An isoleucine, its greasy side chain set on a strand among polar neighbors, marks the site studied here on nitrate reductase from Alsobacter. The binder was a nanobody, and each mutant was compared with the best design so far, called the parent sequence. All structures and effects on binding were computed, and none was measured.

The target, possibly one domain of the enzyme: MLDRFRAPRPDPEDVARVKAWAAGALGLGEDDQITVNEIACTDPACPGLETVILVMRAGEKTRAVKIAGSLVALTRPLVEKAVQEQCS

The starting nanobody: DVQLVESGGGLVNPGGSLRLSCAASGRTISNYFMGWFRQAPGKEREFVVAILPDGFTFDAVSLEGRFTISRDNAKNTVYLQINSLRPEDTAVYYCASVPLSRLNGIIDDDSFQYWGQGTLVTVSS

A model of the two together, with the target as the first chain:
């Protein structure tokens, strides 16, 4: 059976989990926002998916944090390390 | 690769509203990070509002929620709705875009790859 099924959109629970890990690691409050997007890597050295996290602290410019891999492949330590290193 | 053309600027009265359009060509913008900037005479260009491919939007906190971005993928166009116009909103408004894959670090006007020529909004004093 040929599956013409496109790659599914990210599960909202996976998005929420990654948001919670990142927000917790950065100590974000009620006035801060965070988004999580899964995108195709365009770099030839990264032929797959990557996760882009936008961190919007009140009164600060938005930061983009990039993590190699799809949302389902991310772990709590990986997410926490990435946001702490890229948002310091 | 992407050409952006703003329209809808003009002279408006204080307290009024205006909708700007940014028509994109060359590529479909549904997977792009799209934003609006503005530059008042003698001032640095400043961020106004942006929209992500998933539809999430965010704005500059100082603008008090008066600026709303939206996207119509069928028309390959983004819009800027400006409400409760004030004289300090007088500026040239620019549409800008970048593929989400190219974002890195602090996002500012240097983060955006494609820019329109701008459209002038003048709010009478």

Residues are numbered sequentially, not by an antibody scheme.

## Mutant 1: positions 56, 100 and 107

This mutant combined p.Phe56His, p.Leu100Tyr and p.Ile107Val. In CDR2, Phe56 had rested on the target's Gln33, Thr35 and Met56. In CDR3, Leu100 had met target Asn37 and Ile39, while Ile107 had touched target Thr62 and Ala64 and made a backbone hydrogen bond with Thr62. The combination underperformed in silico. It could not be placed reliably on the target, and no single mutation could be blamed.

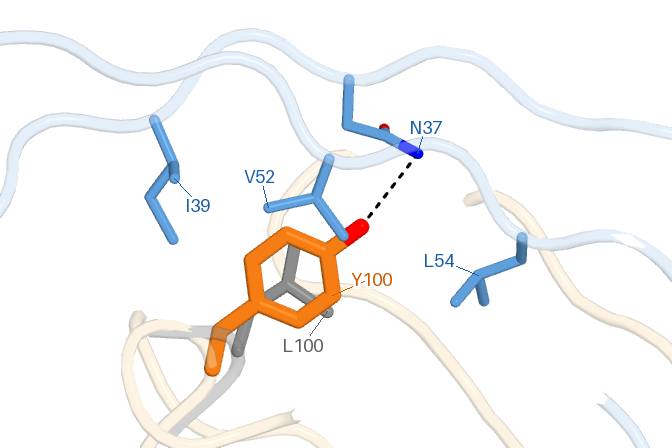
The p.Leu100Tyr site, with the old side chain in gray, the new one in orange, and target Asn37, Ile39, Val52 and Leu54 in blue. The close-ups each come from a single predicted structure, whose polar contacts are dashed; the text goes by what most predictions agree on, which may be fewer bonds.

## Mutant 2: position 52

In CDR2, p.Leu52His replaced a leucine lying against target Thr35 and Leu54. The calculation disfavored it. No dependable pose emerged, perhaps because a polar ring suited this largely nonpolar contact poorly.

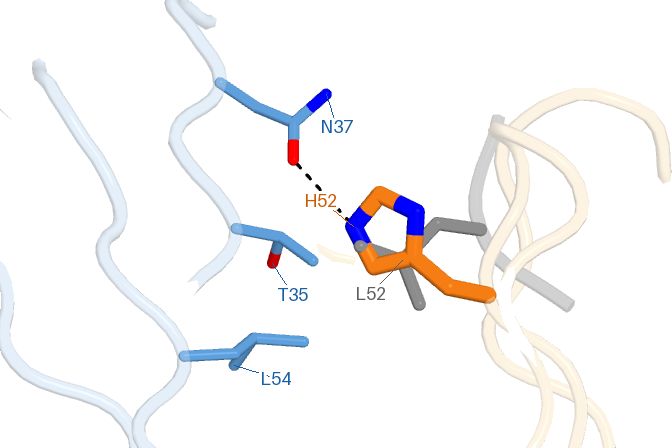
The p.Leu52His mutation with target Thr35, Asn37 and Leu54.

## Mutant 3: position 103

The CDR3 mutation p.Leu103Phe enlarged a residue that only grazed target Leu54, Ala64 and Lys66. It was predicted to be harmful. The complex became uncertain, which such faint contacts did little to explain.

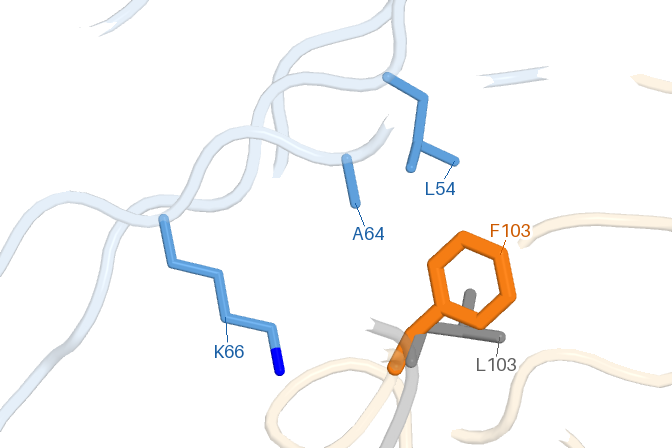
The p.Leu103Phe mutation with target Leu54, Ala64 and Lys66.

## Mutant 4: position 54

With p.Asp54Asn, a CDR2 residue that brushed target Val36 and Asn37 lost its charge but kept its size. Binding was predicted to be greatly boosted, and this mutant became the parent sequence.

The new Asn54 hydrogen-bonded to target Asn37 and lay against Ile39. The nanobody also shifted: its Leu52 moved from target Leu54 onto Asn37 and Ile39, its Asn31 bonded to target Thr42, and its Phe56 and Phe58 left target Met56. An amide can donate hydrogen bonds and is easier to bury than a carboxylate, which probably helped beside the hydrophobic Ile39 and acidic Glu38.

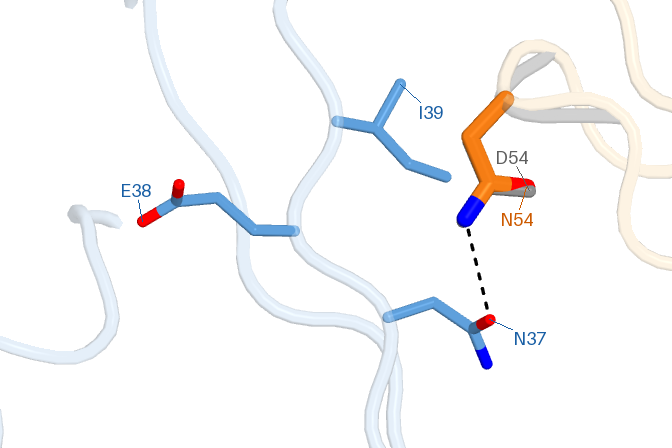
The p.Asp54Asn mutation with target Asn37, Glu38 and Ile39, the old binder laid onto the new pose.

## Mutant 5: positions 100 to 102

Here p.Leu100Arg, p.Ser101Ile and p.Arg102Leu altered CDR3. Leu100 had touched target Ile39 and Cys41, and Ser101 target Ala45. Both had backbone hydrogen bonds to target Lys66, which Arg102 merely skimmed. The trio was expected to hurt badly.

In a shifted pose, Arg100 formed salt bridges with target Asp43 and Glu50, but left Ile39 and approached the like-charged Lys66. Ile101 met target Asp43, Leu102 found no lasting partner, and the binder's Asn31 lost its bond. Repulsion and lost packing may have outweighed the salt bridges, though the mutations were not separated.

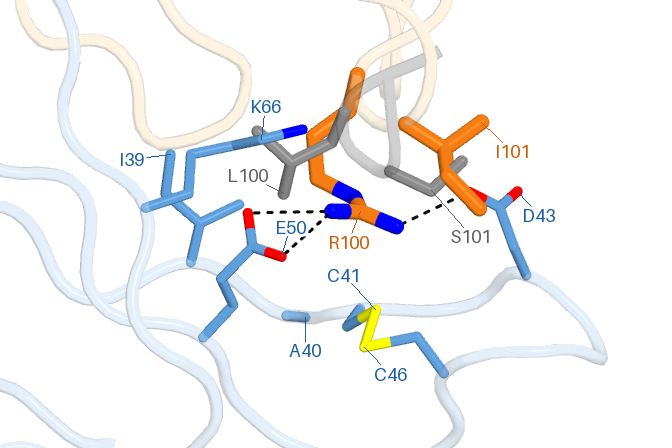
The p.Leu100Arg and p.Ser101Ile mutations with target Ile39, Cys41, Asp43, Glu50 and Lys66.

## Mutant 6: positions 56, 103 and 106

The mutations were p.Phe56Tyr, p.Leu103Val and p.Ile106Leu. Phe56 had covered target Thr35, Asn37 and Leu54, Leu103 had met target Ala64, and Ile106 had leaned on target Lys61 and Arg63. Conservative as it looked, the set was strongly disfavored by the calculation. No trustworthy pose remained to reveal why.

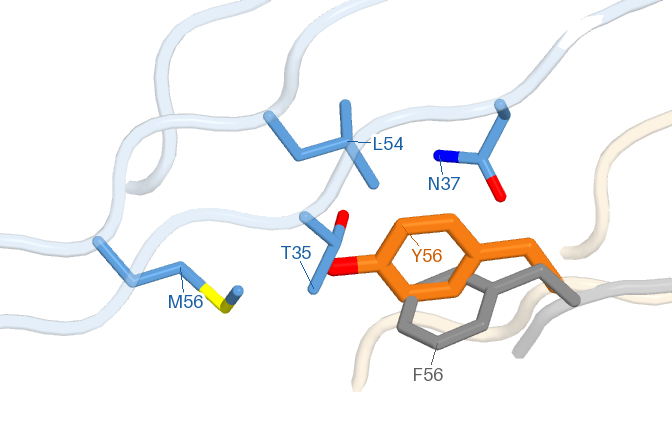
The p.Phe56Tyr mutation, laid onto the earlier pose, with target Thr35, Asn37, Leu54 and Met56.

## Mutant 7: position 54

In p.Asn54Tyr, an aromatic ring replaced the amide that bonded to target Asn37 and touched Ile39. Predicted binding diminished sharply. The mutant had no settled placement, and tyrosine was plausibly too long to reproduce that close-range bond.

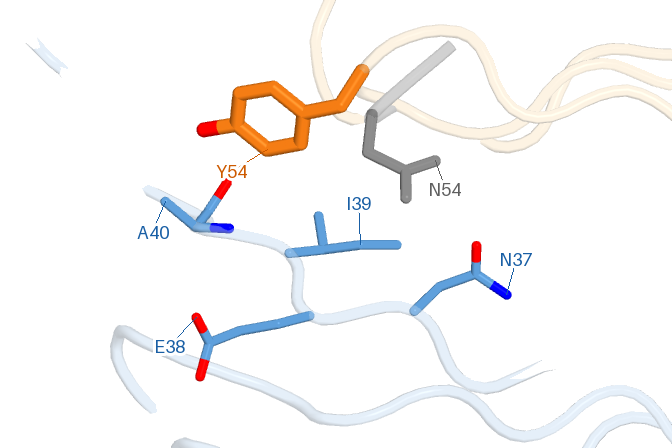
The p.Asn54Tyr mutation, laid onto the earlier pose, with target Asn37, Glu38, Ile39 and Ala40.

## Mutant 8: position 103

Next, p.Leu103Ser shortened the side chain resting on target Ala64. The mutant underperformed by a wide margin in silico. Its pose was unresolved, as with the larger phenylalanine, suggesting that leucine's particular shape mattered.

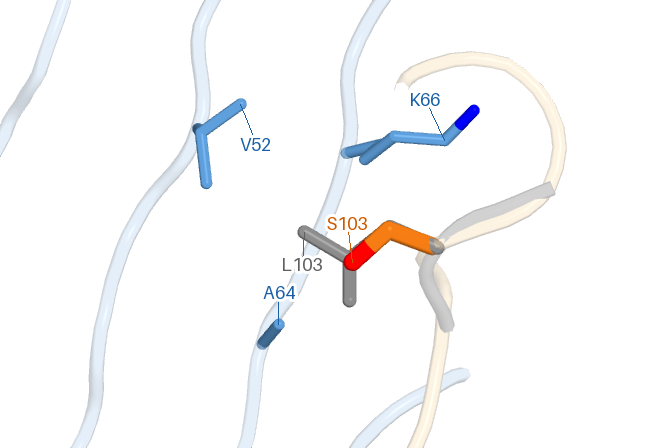
The p.Leu103Ser mutation, laid onto the earlier pose, with target Val52, Ala64 and Lys66.

## Mutant 9: position 56

The mutation p.Phe56Asp put an acid in place of the ring spanning target Thr35, Asn37 and Leu54. It was expected to hurt. Asp56 retained only Thr35, and as the nanobody shifted, its Leu52 and Pro53 left target Ile39 and its Asn31 lost target Thr42. New contacts with target Leu54 apparently could not repay the loss of a broad nonpolar face.

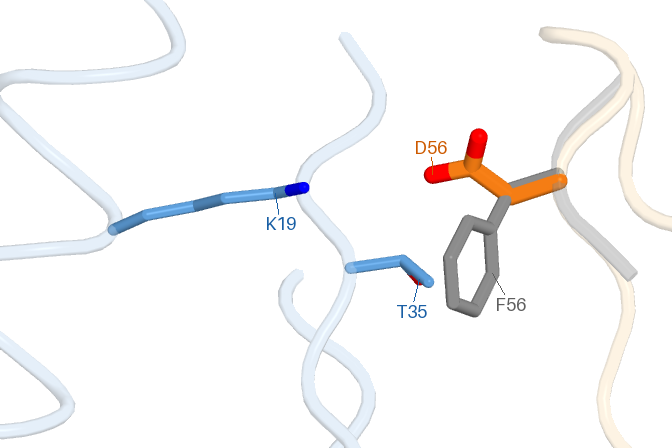
The p.Phe56Asp mutation with target Lys19 and Thr35, the old binder laid onto the new pose.

## Mutant 10: position 58

Also in CDR2, p.Phe58Arg removed a ring that contacted target Leu54 and Thr62. The calculation disfavored the exchange. Arg58 reached target Met56 and bonded to the backbone of Arg57 and Glu60, but the pose moved, costing the binder's Leu52 its contacts with target Asn37 and Ile39, and Asn31 its bond. The ring may have helped hold CDR2 in position.

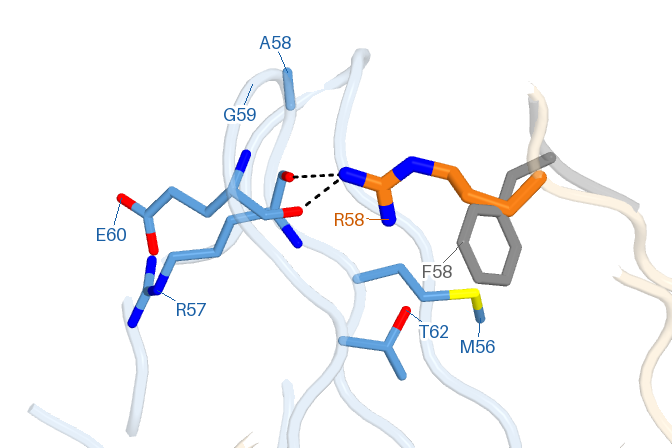
The p.Phe58Arg mutation with target Met56, Arg57, Glu60 and Thr62, the old binder laid onto the new pose.

## Mutant 11: position 107

With p.Ile107Gln, a polar side chain replaced one that lay against target Thr62, where the two backbones were hydrogen-bonded. This was predicted to be very harmful. No reliable complex was found, possibly because the branched isoleucine had steadied that pairing.

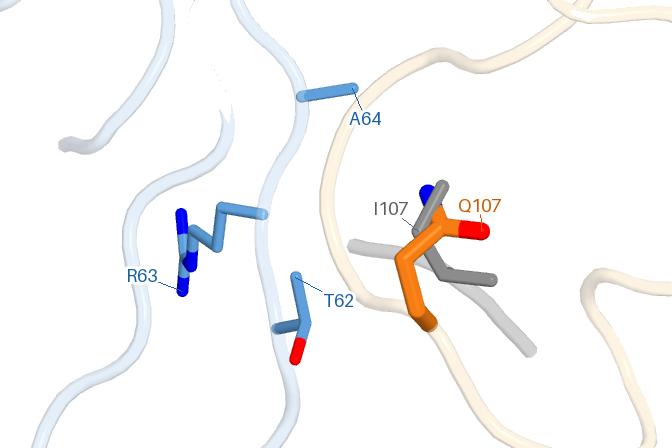
The p.Ile107Gln mutation with target Thr62, Arg63 and Ala64.

## Mutant 12: positions 102, 107 and 108

Here p.Ile107Gln returned with p.Arg102Asn and p.Asp108Trp. Arg102 had skimmed target Lys66, Ile107 had paired with target Thr62, and Asp108 had formed a salt bridge with target Lys61. The mutant underperformed in silico.

Trp108 took over the backbone bond to Thr62 and touched target Leu54, perhaps explaining why a pose survived this time. Gln107 moved to Lys61, and Asn102 had no stable contact. Likely costs were the missing salt bridge and the departure of the binder's Ile106 from target Lys61 and Arg63.

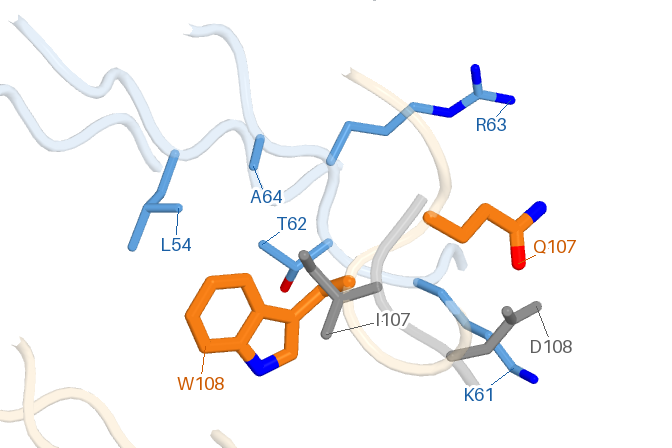
The p.Ile107Gln and p.Asp108Trp mutations with target Leu54, Lys61, Thr62, Arg63 and Ala64.

## Mutant 13: position 101

In p.Ser101Lys, lysine replaced a serine that touched target Ala45 and bonded through its backbone to target Lys66. The mutation was predicted to be harmless but no improvement, and was not kept. The Ala45 contact disappeared, as did that of the binder's Leu100 with target Cys41. The backbone bond persisted and may have mattered more than the side chain.

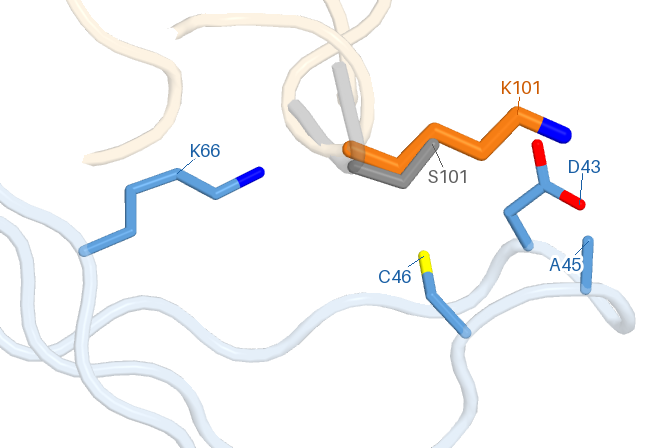
The p.Ser101Lys mutation with target Asp43, Ala45, Cys46 and Lys66.

## Mutant 14: position 105

The CDR3 mutation p.Gly105Thr added a side chain where glycine had offered only a backbone hydrogen bond with target Ala64. It was favored by the calculation and entered the parent sequence. Thr105 kept the bond and reached target Arg63 and the helical Gln86, while the binder's Leu103 traded Ala64 for a backbone bond to target Lys66. Threonine probably filled unused space, and its branched shape suits an extended backbone.

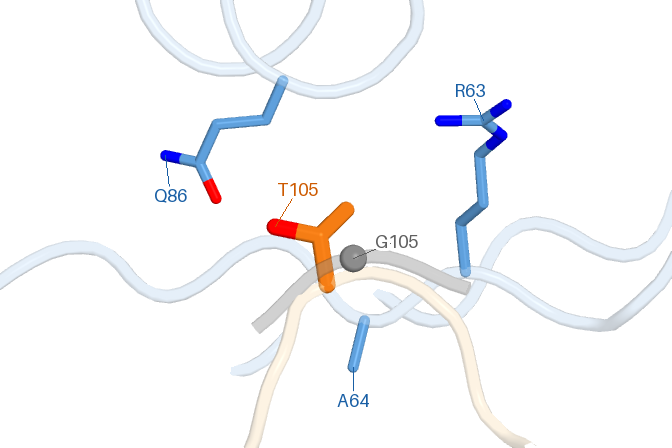
The p.Gly105Thr mutation with target Arg63, Ala64 and Gln86.

## Mutant 15: position 103

Now p.Leu103Val was tried alone, at a residue whose only steady contact was its backbone bond to target Lys66. It was predicted to diminish binding severely. The pose was again indeterminate. Contacts did not explain this, but leucine may have supported the shape of CDR3.

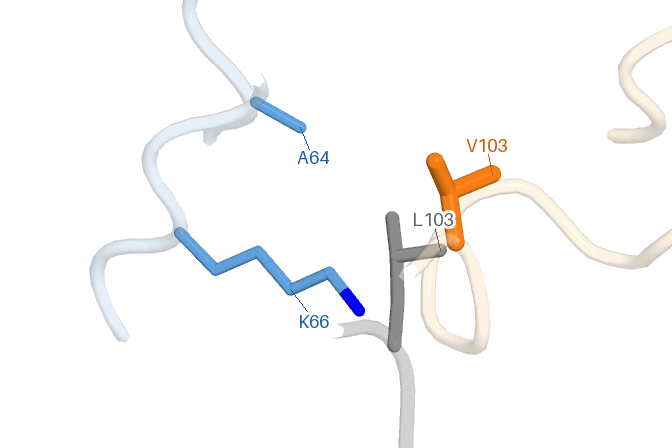
The p.Leu103Val mutation with target Ala64 and Lys66.

## Mutant 16: positions 33, 99 and 100

This mutant joined p.Phe33Leu in CDR1 with p.Pro99Arg and p.Leu100Trp in CDR3. Neither Phe33 nor Pro99 had touched the target consistently. Leu100 had contacted target Ile39, Cys41, Glu50 and Lys66, with a backbone bond to the lysine. The mutant outperformed the parent sequence in silico, and all three mutations were kept.

Arg99 formed a salt bridge with target Asp43. Trp100 retained Ile39, Cys41 and Lys66, added target Val52 and hydrogen-bonded to Glu50, while Leu33 made no steady contact. Tryptophan's broad ring and NH donor plausibly suited a greasy patch edged by an acid, but no mutation could be credited individually.

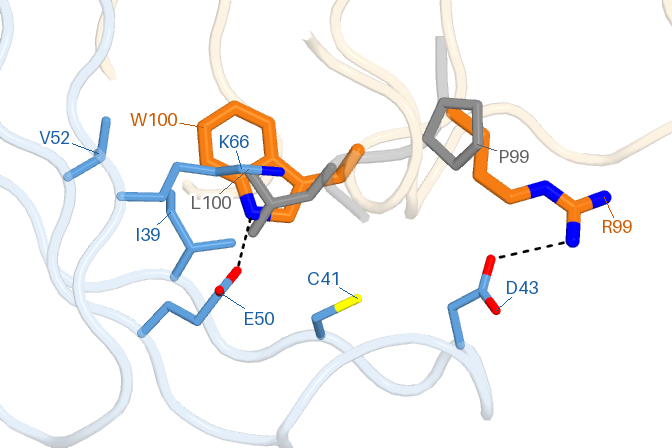
The p.Leu100Trp and p.Pro99Arg mutations with target Ile39, Cys41, Asp43, Glu50, Val52 and Lys66.

## The resulting design

The best design carried p.Phe33Leu, p.Asp54Asn, p.Pro99Arg, p.Leu100Trp and p.Gly105Thr. It far outperformed the start in silico, with a confidently modelled interface.

Its sequence: DVQLVESGGGLVNPGGSLRLSCAASGRTISNYLMGWFRQAPGKEREFVVAILPNGFTFDAVSLEGRFTISRDNAKNTVYLQINSLRPEDTAVYYCASVRWSRLNTIIDDDSFQYWGQGTLVTVSS

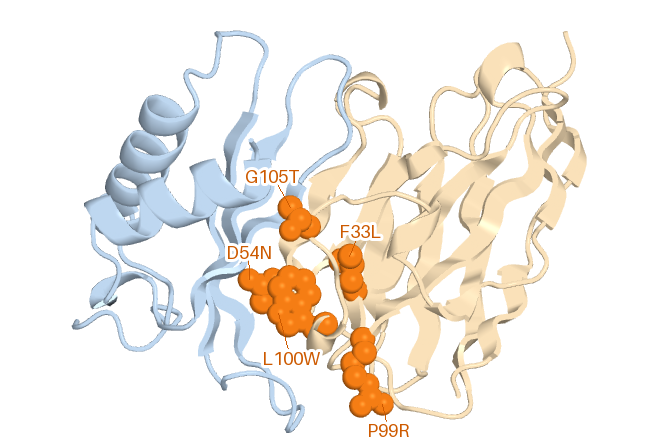
The final complex, with the target in pale blue, the binder in pale orange and side chains differing from the start as orange spheres.

Along the target's Thr35, Asn37, Ile39 and Leu54, the predictions favored nonpolar cover from binder Leu52, Phe56 and Phe58, with a small neutral amide at binder position 54 bonding to Asn37. Along target Lys61 to Ala64, they favored backbone pairing through binder Thr105 and Ile107, flanked by Ile106 and the salt bridge from Asp108. Binder Trp100 over target Ile39 and Val52, and Arg99 facing target Asp43, were favored as part of a group.

The calculations argued against histidine at binder position 52, charged replacements for the CDR2 phenylalanines, an acid or bulky ring at 54, and glutamine at 107. More tentatively, they disfavored a positive charge at 100, near target Lys66. They also favored keeping binder Leu103, which tolerated none of the replacements tried despite its sparse contact with the target.